# Fitting a minibinder to an Actinobacillus antioxidant protein

The surface this binder covers is mostly loop, bordered by a few helical residues, and mixes hydrophobic side chains with polar and charged ones. It belongs to the alkyl hydroperoxide reductase/thiol specific antioxidant/Mal allergen protein of Actinobacillus delphinicola.

Target sequence: MVIGQDAPPVAVYDINGNQLTLDAFKGHPFLINFWSQNCGMCIVELRKFAAFHDKYPQPLRILAVNIDGQSDKLKKFLAKENYPFSVGIDQIKITAGRYNLVGTPTTYYADKNGKIQAKFESIIPDEELEKLFKG

Starting binder, 78 residues: NISKAEYKKYLKKLKYIQMMYGVKLTKKQIDKVIKKAGKEISKSKKSEAEIDAILEAAMIKVLEENGQIADLKKLFKQ

Backbone model:
């Protein structure tokens, strides 16, 4: 992944089976986050994203991509957490492969033109996340 | 609604996608994938790479609904 390249297209669907694309994010900066339900630090970060999202009147847009795949366990977990941002399911890791995912959590920041501007291979520090949400 | 020309284009792309993933869809499944993908593609202007990704996701969903994705998961494990 090269800084300044176009964010690769995602091949994901939501928990209800509807496709998700990066079209919803065109014209806005956004985060693409890769996570697993078996990754405790991932869950901490998702909850932090939710708290930051609630804090701002025009929050940074987020697509949280699950790499475990659809299951009853995942469906129940997402229903309980009720995150205020989009969650996509990368059922067979096509999108993770396209992003050259090595581990979780991993988050990419893309600008309003869909260009990758940063990569975070661990939980984003609060100070950094504050800067991203403020613009 | 998908035009006849659009259906032929997506069918060609889907034949290539099937080959890449080593899967073979029935005619019924192909129609379902193209109908599902076509709805999403029609929402805004898409690049060819975006169209490919939408067809991929639709194909995977159709295969999942029919219990056919276990072998694909092995191929893409990381």
């Amino acid at each position: 992944m090269v800084i300044g390249q176009d964010a690769p297209p995602v091949a994901v669907y939501d928990i209800n089976g509807n496709q998700l694309t990066l079209d919803a994010f065109k014209g806005h900066p956004f985060l693409i986050n890769f996570w697993s339900q078996n990754c405790g630090m991932c869950i901490v970060e998702l909850r932090k994203f939710a708290a930051f999202h609630d804090k701002y009147p025009q929050p940074l847009r987020i697509l949280a991509v699950n790499i475990d795949g659809q299951s009853d366990k995942l469906k129940k977990f997402l229903a309980k957490e009720n995150y205020p941002f989009s969650v996509g399911i990368d059922q067979i890791k096509i999108t993770a492969g396209r992003y050259n995912l090595v581990g979780t959590p991993t988050t990419y920041y893309a600008d309003k033109n869909g260009k990758i501007q940063a990569k975070f291979e661990s939980i984003i520090p609060d100070e950094e996340l504050e800067k991203l949400f403020k613009g | 609604n998908i035009s006849k020309a659009e259906y032929k284009k997506y069918l060609k792309k889907l034949k290539y996608i099937q080959m890449m993933y080593g899967v073979k869809l029935t005619k019924k499944q192909i129609d379902k994938v193209i109908k599902k993908a076509g709805k999403e593609i029609s929402k805004s202007k898409k690049s060819e790479a975006e169209i490919d990704a939408i067809l991929e996701a639709a194909m995977i969903k159709v295969l999942e609904e029919n219990g056919q994705i276990a072998d694909l998961k092995k191929l893409f494990k990381q």

All structures and outcomes here are model predictions, untested by experiment. Each mutant is made from, and compared with, the best design so far, called the baseline. Target residues are always marked as such; all others are the binder's.

## Helix 3 and neighbouring helix 4

Problem: Are A58L and E64Y likely to make the binder stickier toward the target?

Solution: No, it is predicted to be less sticky. On helix 3, A58 grazes target Q19, while E64 hydrogen-bonds to target Y13 and Q91. The mutant cannot be placed reliably. Losing the carboxylate may matter, but so may the bulk added at 58.

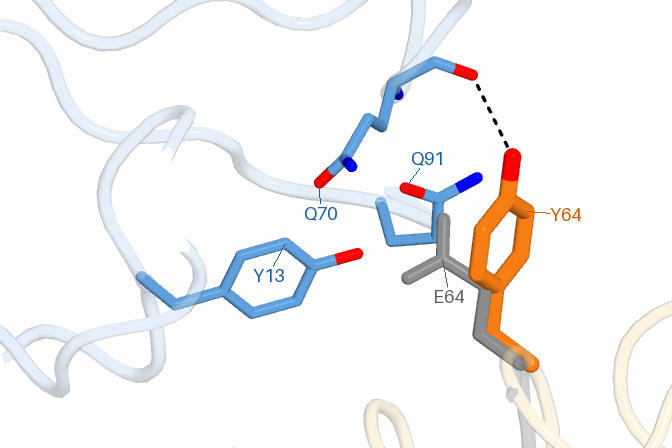
E64Y beside target Y13, Q70 and Q91, with the old side chain gray, the new one orange and target residues blue. Here and below, any dashes link polar atoms that lie close in one sampled model; the text goes by what most predictions agree on, which may be fewer bonds.

Problem: Do A49V and K61Q make a better or a worse predicted binder?

Solution: A far worse one. A49 only brushes target P9, whereas K61 lies against target Y13 and G17. Glutamine may cover that patch less well than the longer lysine, though the mutant's position is uncertain and neither substitution is isolated.

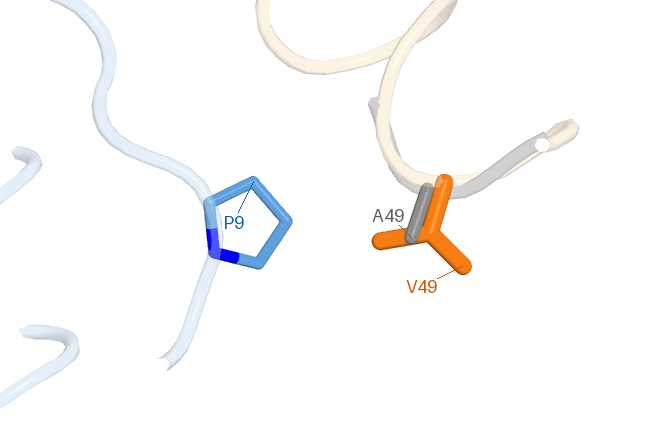
A49V, superimposed, near target P9.

Problem: Are A53V and A57P likely to strengthen binding?

Solution: No, predicted binding weakens greatly. A53 rests on target P9 and A57 on target A11, and no dependable complex emerges once they change. Proline lacks the backbone NH that a helix uses, and branched valine also suits helices poorly, so helix 3 may distort.

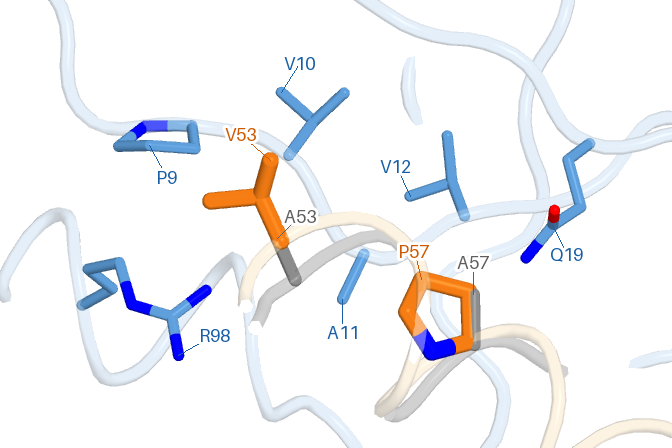
A53V and A57P, superimposed, near target P9, A11 and Q19.

Problem: Rank A53I with I60F against the baseline: which is expected to bind more strongly?

Solution: The baseline, by far. A53 meets target P9, and I60 nestles against target Q91, I92 and I94. Both substitutions enlarge side chains already in contact, so crowding is plausible, but there is no trustworthy pose to show it.

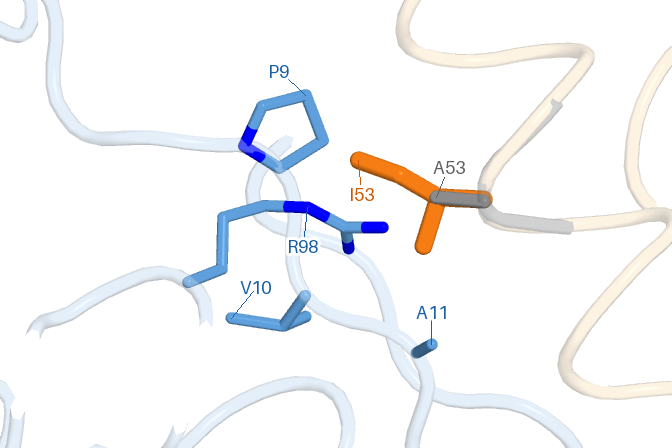
A53I, superimposed, near target P9, V10, A11 and R98.

Problem: Does I69M bring about stronger predicted binding than the baseline's?

Solution: No, modelled binding weakens. On helix 4, I69 leans on target Q91; where methionine would sit is unresolved. Both are hydrophobic, so isoleucine's stiffer, branched shape may be what counts.

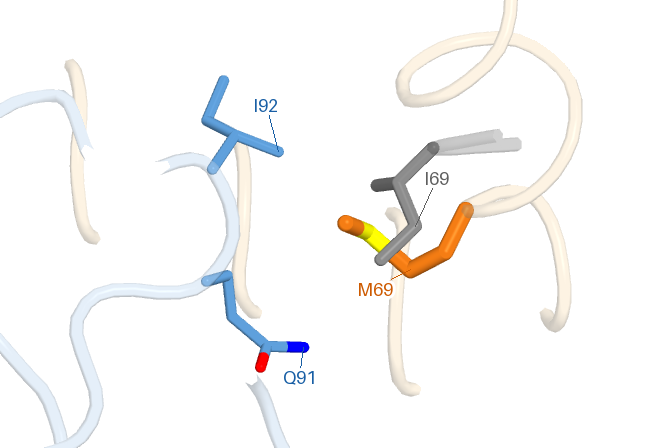
I69M beside target Q91 and I92.

Problem: If A58F were made, would predicted binding suffer?

Solution: Yes, severely. A58 only skims target Q19, yet this lone substitution leaves no convincing docked arrangement. Together with the earlier leucine mutant, it suggests that position 58 has little room for bulk.

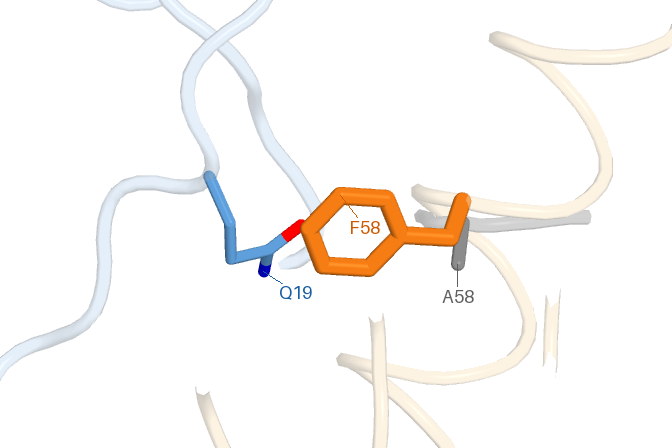
A58F beside target Q19.

Problem: Are E56R and K61R likely to make the binder stickier?

Solution: No, it is predicted to be far less sticky. E56 touches target I94 and forms a salt bridge with target R98, while K61 covers target Y13 and G17. The new contacts are uncertain, but arginine at 56 would put two positive charges together, a plausible cause.

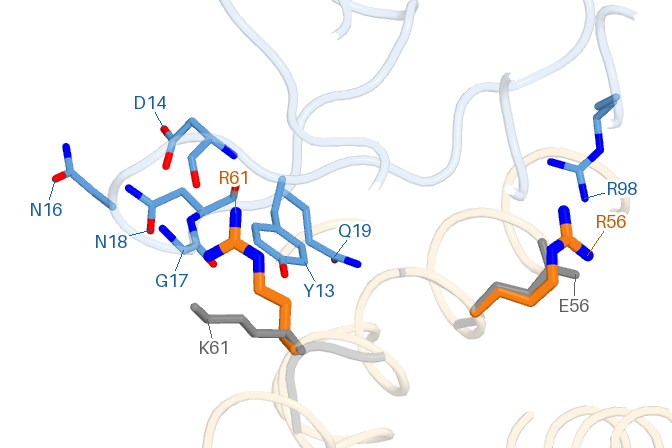
E56R and K61R, superimposed, near target Y13, G17 and R98.

Problem: Do A58G and F76L make a better or a worse predicted binder?

Solution: A better one, and both enter the baseline. Glycine gives up the glancing contact with target Q19, while L76 on helix 4 meets target I92 as phenylalanine does. Elsewhere, E64 now packs against target Y13 and K73 hydrogen-bonds to the backbone of target D68. E40 loses its packing with target Q19 and its hydrogen bond to target T21, and I54 loses a backbone hydrogen bond to target Q19. The smaller side chains may let the binder settle differently, though neither can take sole credit.

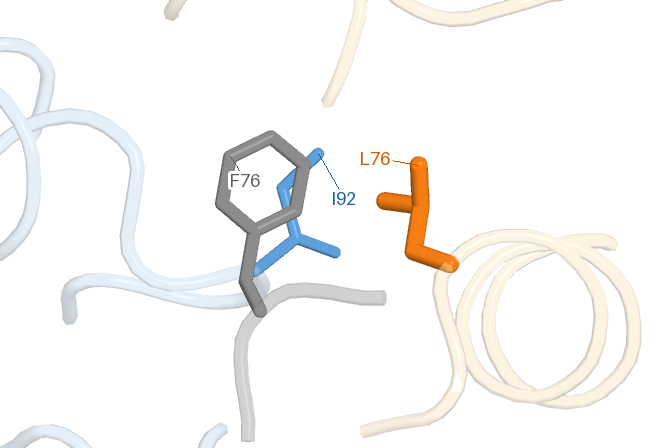
F76L, superimposed, beside target I92.

## Around target Y13, G17 and D23

Problem: Is K61R alone likely to strengthen binding?

Solution: Yes, predicted binding improves, and R61 is kept. Arginine lies against target Y13 and G17 just as lysine does, so the contacts do not explain the gain. Its flat guanidinium group may suit the aromatic ring and nearby backbone better. The result also points toward E56R as the earlier liability, albeit on a different baseline.

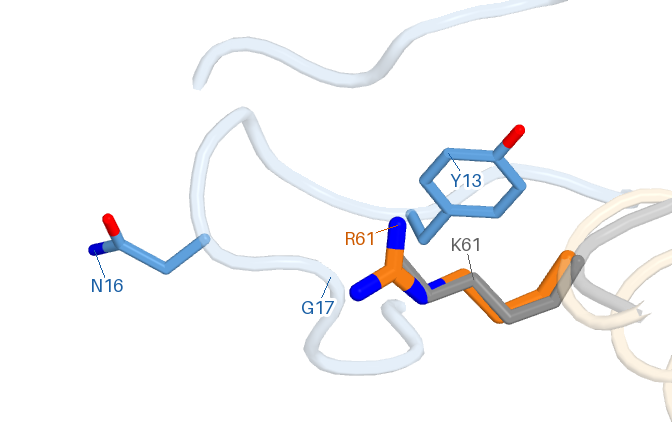
K61R beside target Y13, N16 and G17.

Problem: Rank K46H with I60V against the baseline: which is expected to bind more strongly?

Solution: The mutant is predicted to be far stronger and becomes the baseline. In the loop before helix 3, the salt bridge from K46 to target D23 becomes a histidine hydrogen bond. V60 retains isoleucine's contacts with target Y13, Q91 and I92 but releases target I94, and Y21 leaves target I92. Valine, one carbon smaller, may fit more comfortably, or histidine may suit the loop; their effects cannot be separated.

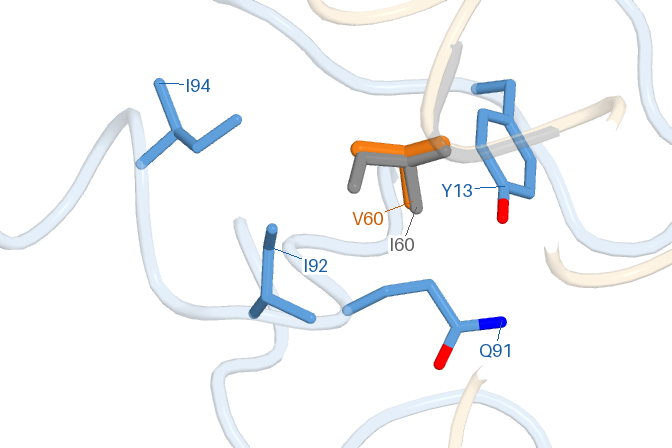
I60V among target Y13, Q91, I92 and I94.

Problem: Do R61Y and I69S bring about stronger predicted binding than the baseline's?

Solution: No, modelled binding weakens sharply. In the current baseline, R61 also hydrogen-bonds to the backbone of target G17. Tyrosine keeps the packing against target Y13 and G17 but lacks that bond, and serine loses the light touch of I69 on target Q91 and I92. H46 also loses its bond to target D23, and Y21 its contact with target I94. New contacts from E40 and L75 apparently fail to compensate.

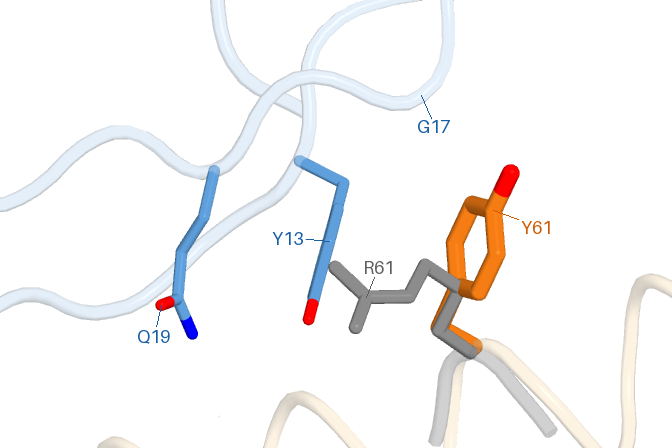
R61Y beside target Y13, G17 and Q19.

## The face of helix 3, from target P9 to Q91

Problem: If A57N and V60A were made, would predicted binding suffer?

Solution: Yes, greatly. A57 fits against target A11, and V60 against target Y13, Q91 and I92. The mutant finds no well-defined placement. Asparagine may force a polar group into a tight spot, while alanine may leave a gap at 60.

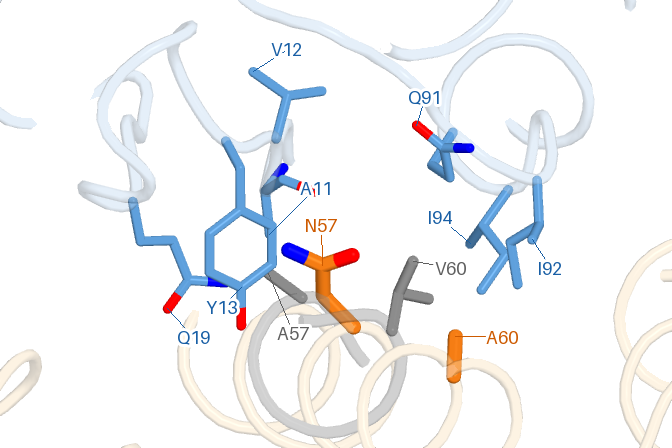
A57N and V60A near target A11, Y13, Q91 and I92.

Problem: Do A53L and V60K make a better or a worse predicted binder?

Solution: A far worse one. A53 now contacts both target P9 and A11, while V60 fills the space by target Y13, Q91 and I92. Without a credible complex, crowding at 53 and a partly buried charge at 60 both remain candidates.

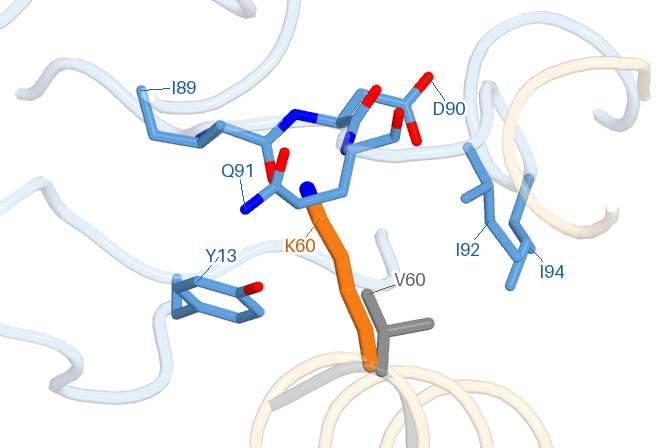
V60K, superimposed, near target Y13, Q91, I92 and I94.

Problem: Are A53G and E64K likely to strengthen binding?

Solution: No, predicted binding falls steeply, and the mutant's placement is unclear. Glycine removes the methyl group facing target P9 and A11 and may loosen the helix. Lysine cannot accept hydrogen bonds from target Y13 and Q91 as E64 can.

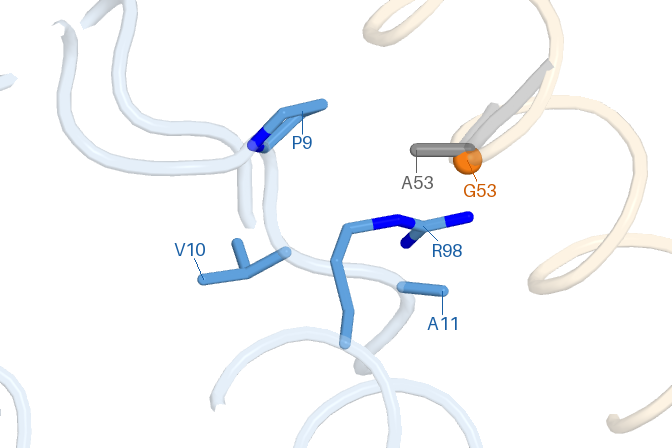
A53G, superimposed, near target P9, V10 and A11.

Problem: Rank A53R with E64Q against the baseline: which is expected to bind more strongly?

Solution: The baseline, by a wide margin. Arginine is probably too large for alanine's place against target P9 and A11. Glutamine keeps glutamate's reach toward target Y13 and Q91 but drops its charge. No reliable structure shows which matters more.

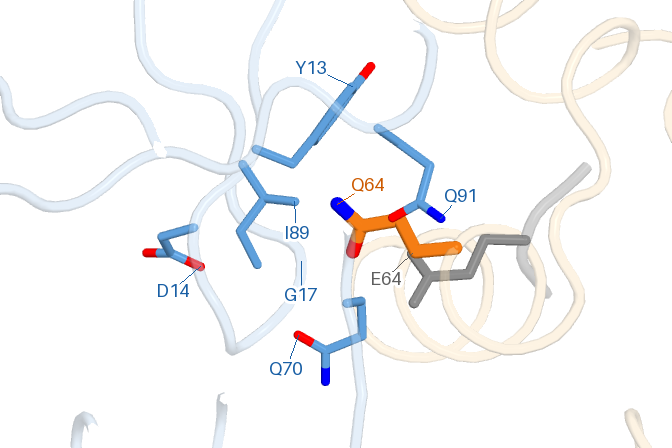
E64Q beside target Y13, Q70 and Q91.

Problem: Does A53L alone bring about stronger predicted binding than the baseline's?

Solution: No, modelled binding is much weaker. Leucine keeps alanine's contacts with target P9 and A11 and adds target V10, I94 and R98. However, V60 trades target Y13 for target I94, Y21 leaves target I94, and R61 stops packing against target G17. Leucine seems to act as a wedge, gaining contacts locally while disturbing the fit farther along the helix.

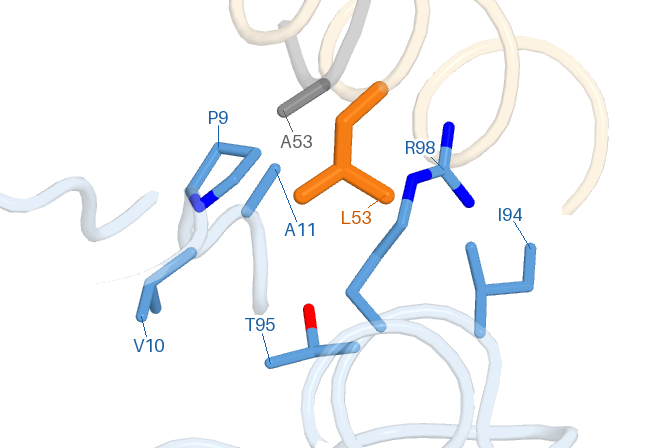
A53L among target P9, V10, A11, I94 and R98.

Problem: If A57P and R61K were made, would predicted binding suffer?

Solution: Yes, heavily, and the bound arrangement becomes uncertain. Proline may kink helix 3 where A57 meets target A11. Lysine reverses a favorable substitution beside target Y13 and may forfeit the bond to the backbone of target G17.

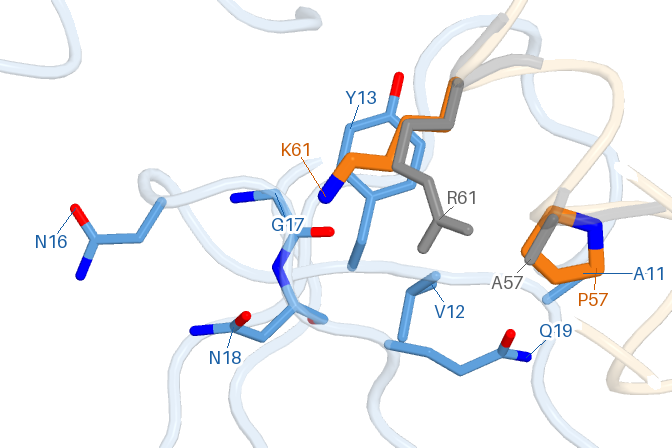
A57P and R61K, superimposed, near target A11, Y13 and G17.

## Around target Q91, I92 and I94

Problem: Is E64N likely to make the binder stickier?

Solution: No, it is predicted to be far less sticky. E64 hydrogen-bonds to target Y13 and Q91 and presses against target Y13 and Q70, whereas asparagine scarcely reaches them. V60 also loses target Y13, and K73 swaps its bond to target D68 for packing against target I92. This lone substitution suggests that glutamate's length, charge or both anchor this end of helix 3.

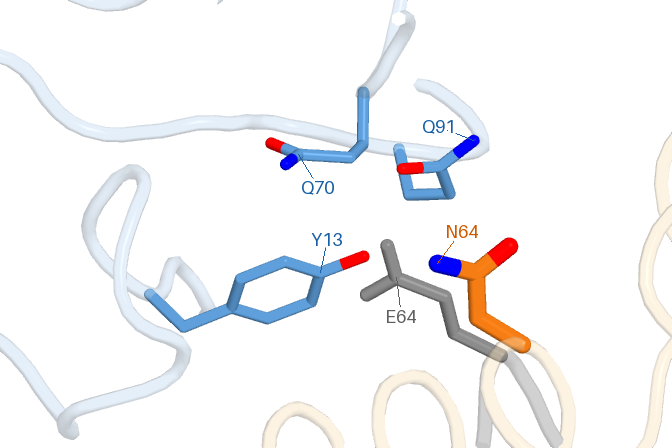
E64N beside target Y13, Q70 and Q91.

Problem: Do Y21F and V60F make a better or a worse predicted binder?

Solution: A far worse one. On helix 1, Y21 rests on target I94, but F21 makes no lasting contact. F60 keeps target I92 and reaches target I94, yet gives up valine's contacts with target Y13 and Q91. The distant bond from H46 to target D23 also disappears. The ring at 60 may displace the binder, though the missing hydroxyl at 21 could contribute.

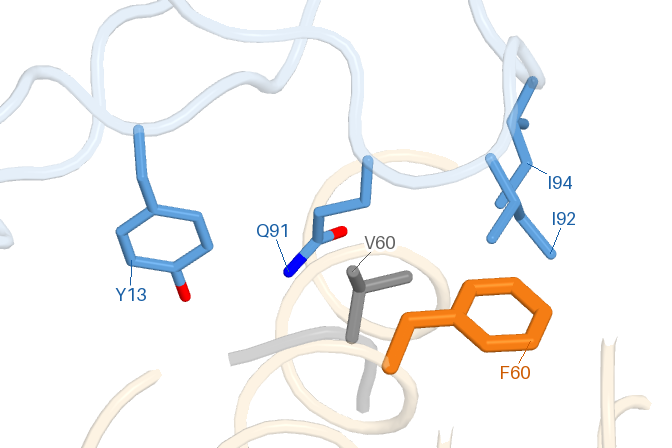
V60F among target Y13, Q91, I92 and I94.

## The whole interface

The best design carries K46H, A58G, I60V, K61R and F76L. It is predicted to bind far better than the start, and its interface is modelled with confidence.

Final sequence: NISKAEYKKYLKKLKYIQMMYGVKLTKKQIDKVIKKAGKEISKSKHSEAEIDAILEAGMVRVLEENGQIADLKKLLKQ

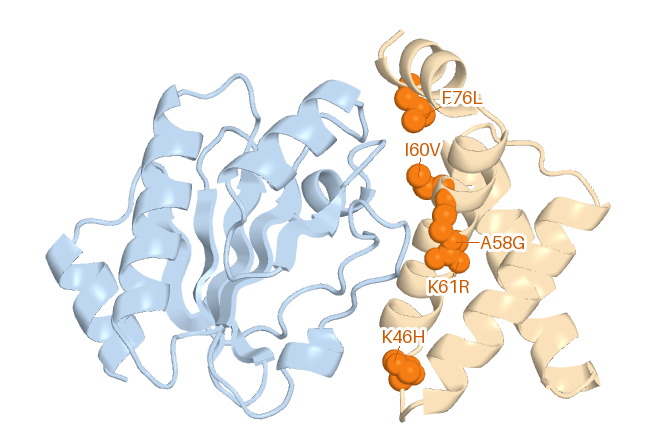
The final complex, with the target pale blue, the binder pale orange and side chains that differ from the start as orange spheres.

The predictions favor an interface carried by a closely fitted helix 3. Alanines at 53 and 57 lie over target P9 and A11, and a compact hydrophobic valine at 60 meets target Y13, Q91 and I92. Longer charged side chains secure this face: E56 pairs with target R98, R61 bonds to the backbone of target G17, and E64 bonds to target Y13 and Q91.

At the edges, they favor keeping Y21 and I69, with histidine at 46 facing target D23, glycine at 58, and leucine at 76 against target I92. Those three substitutions, like I60V, are supported only as members of pairs.

The clearest things to avoid, each predicted to be very costly on its own, are bulk at 53 or 58 and a shorter, neutral residue at 64. Paired mutants also argue against proline at 57, positive charge at 56 or 64, and aromatic or positively charged residues at 60.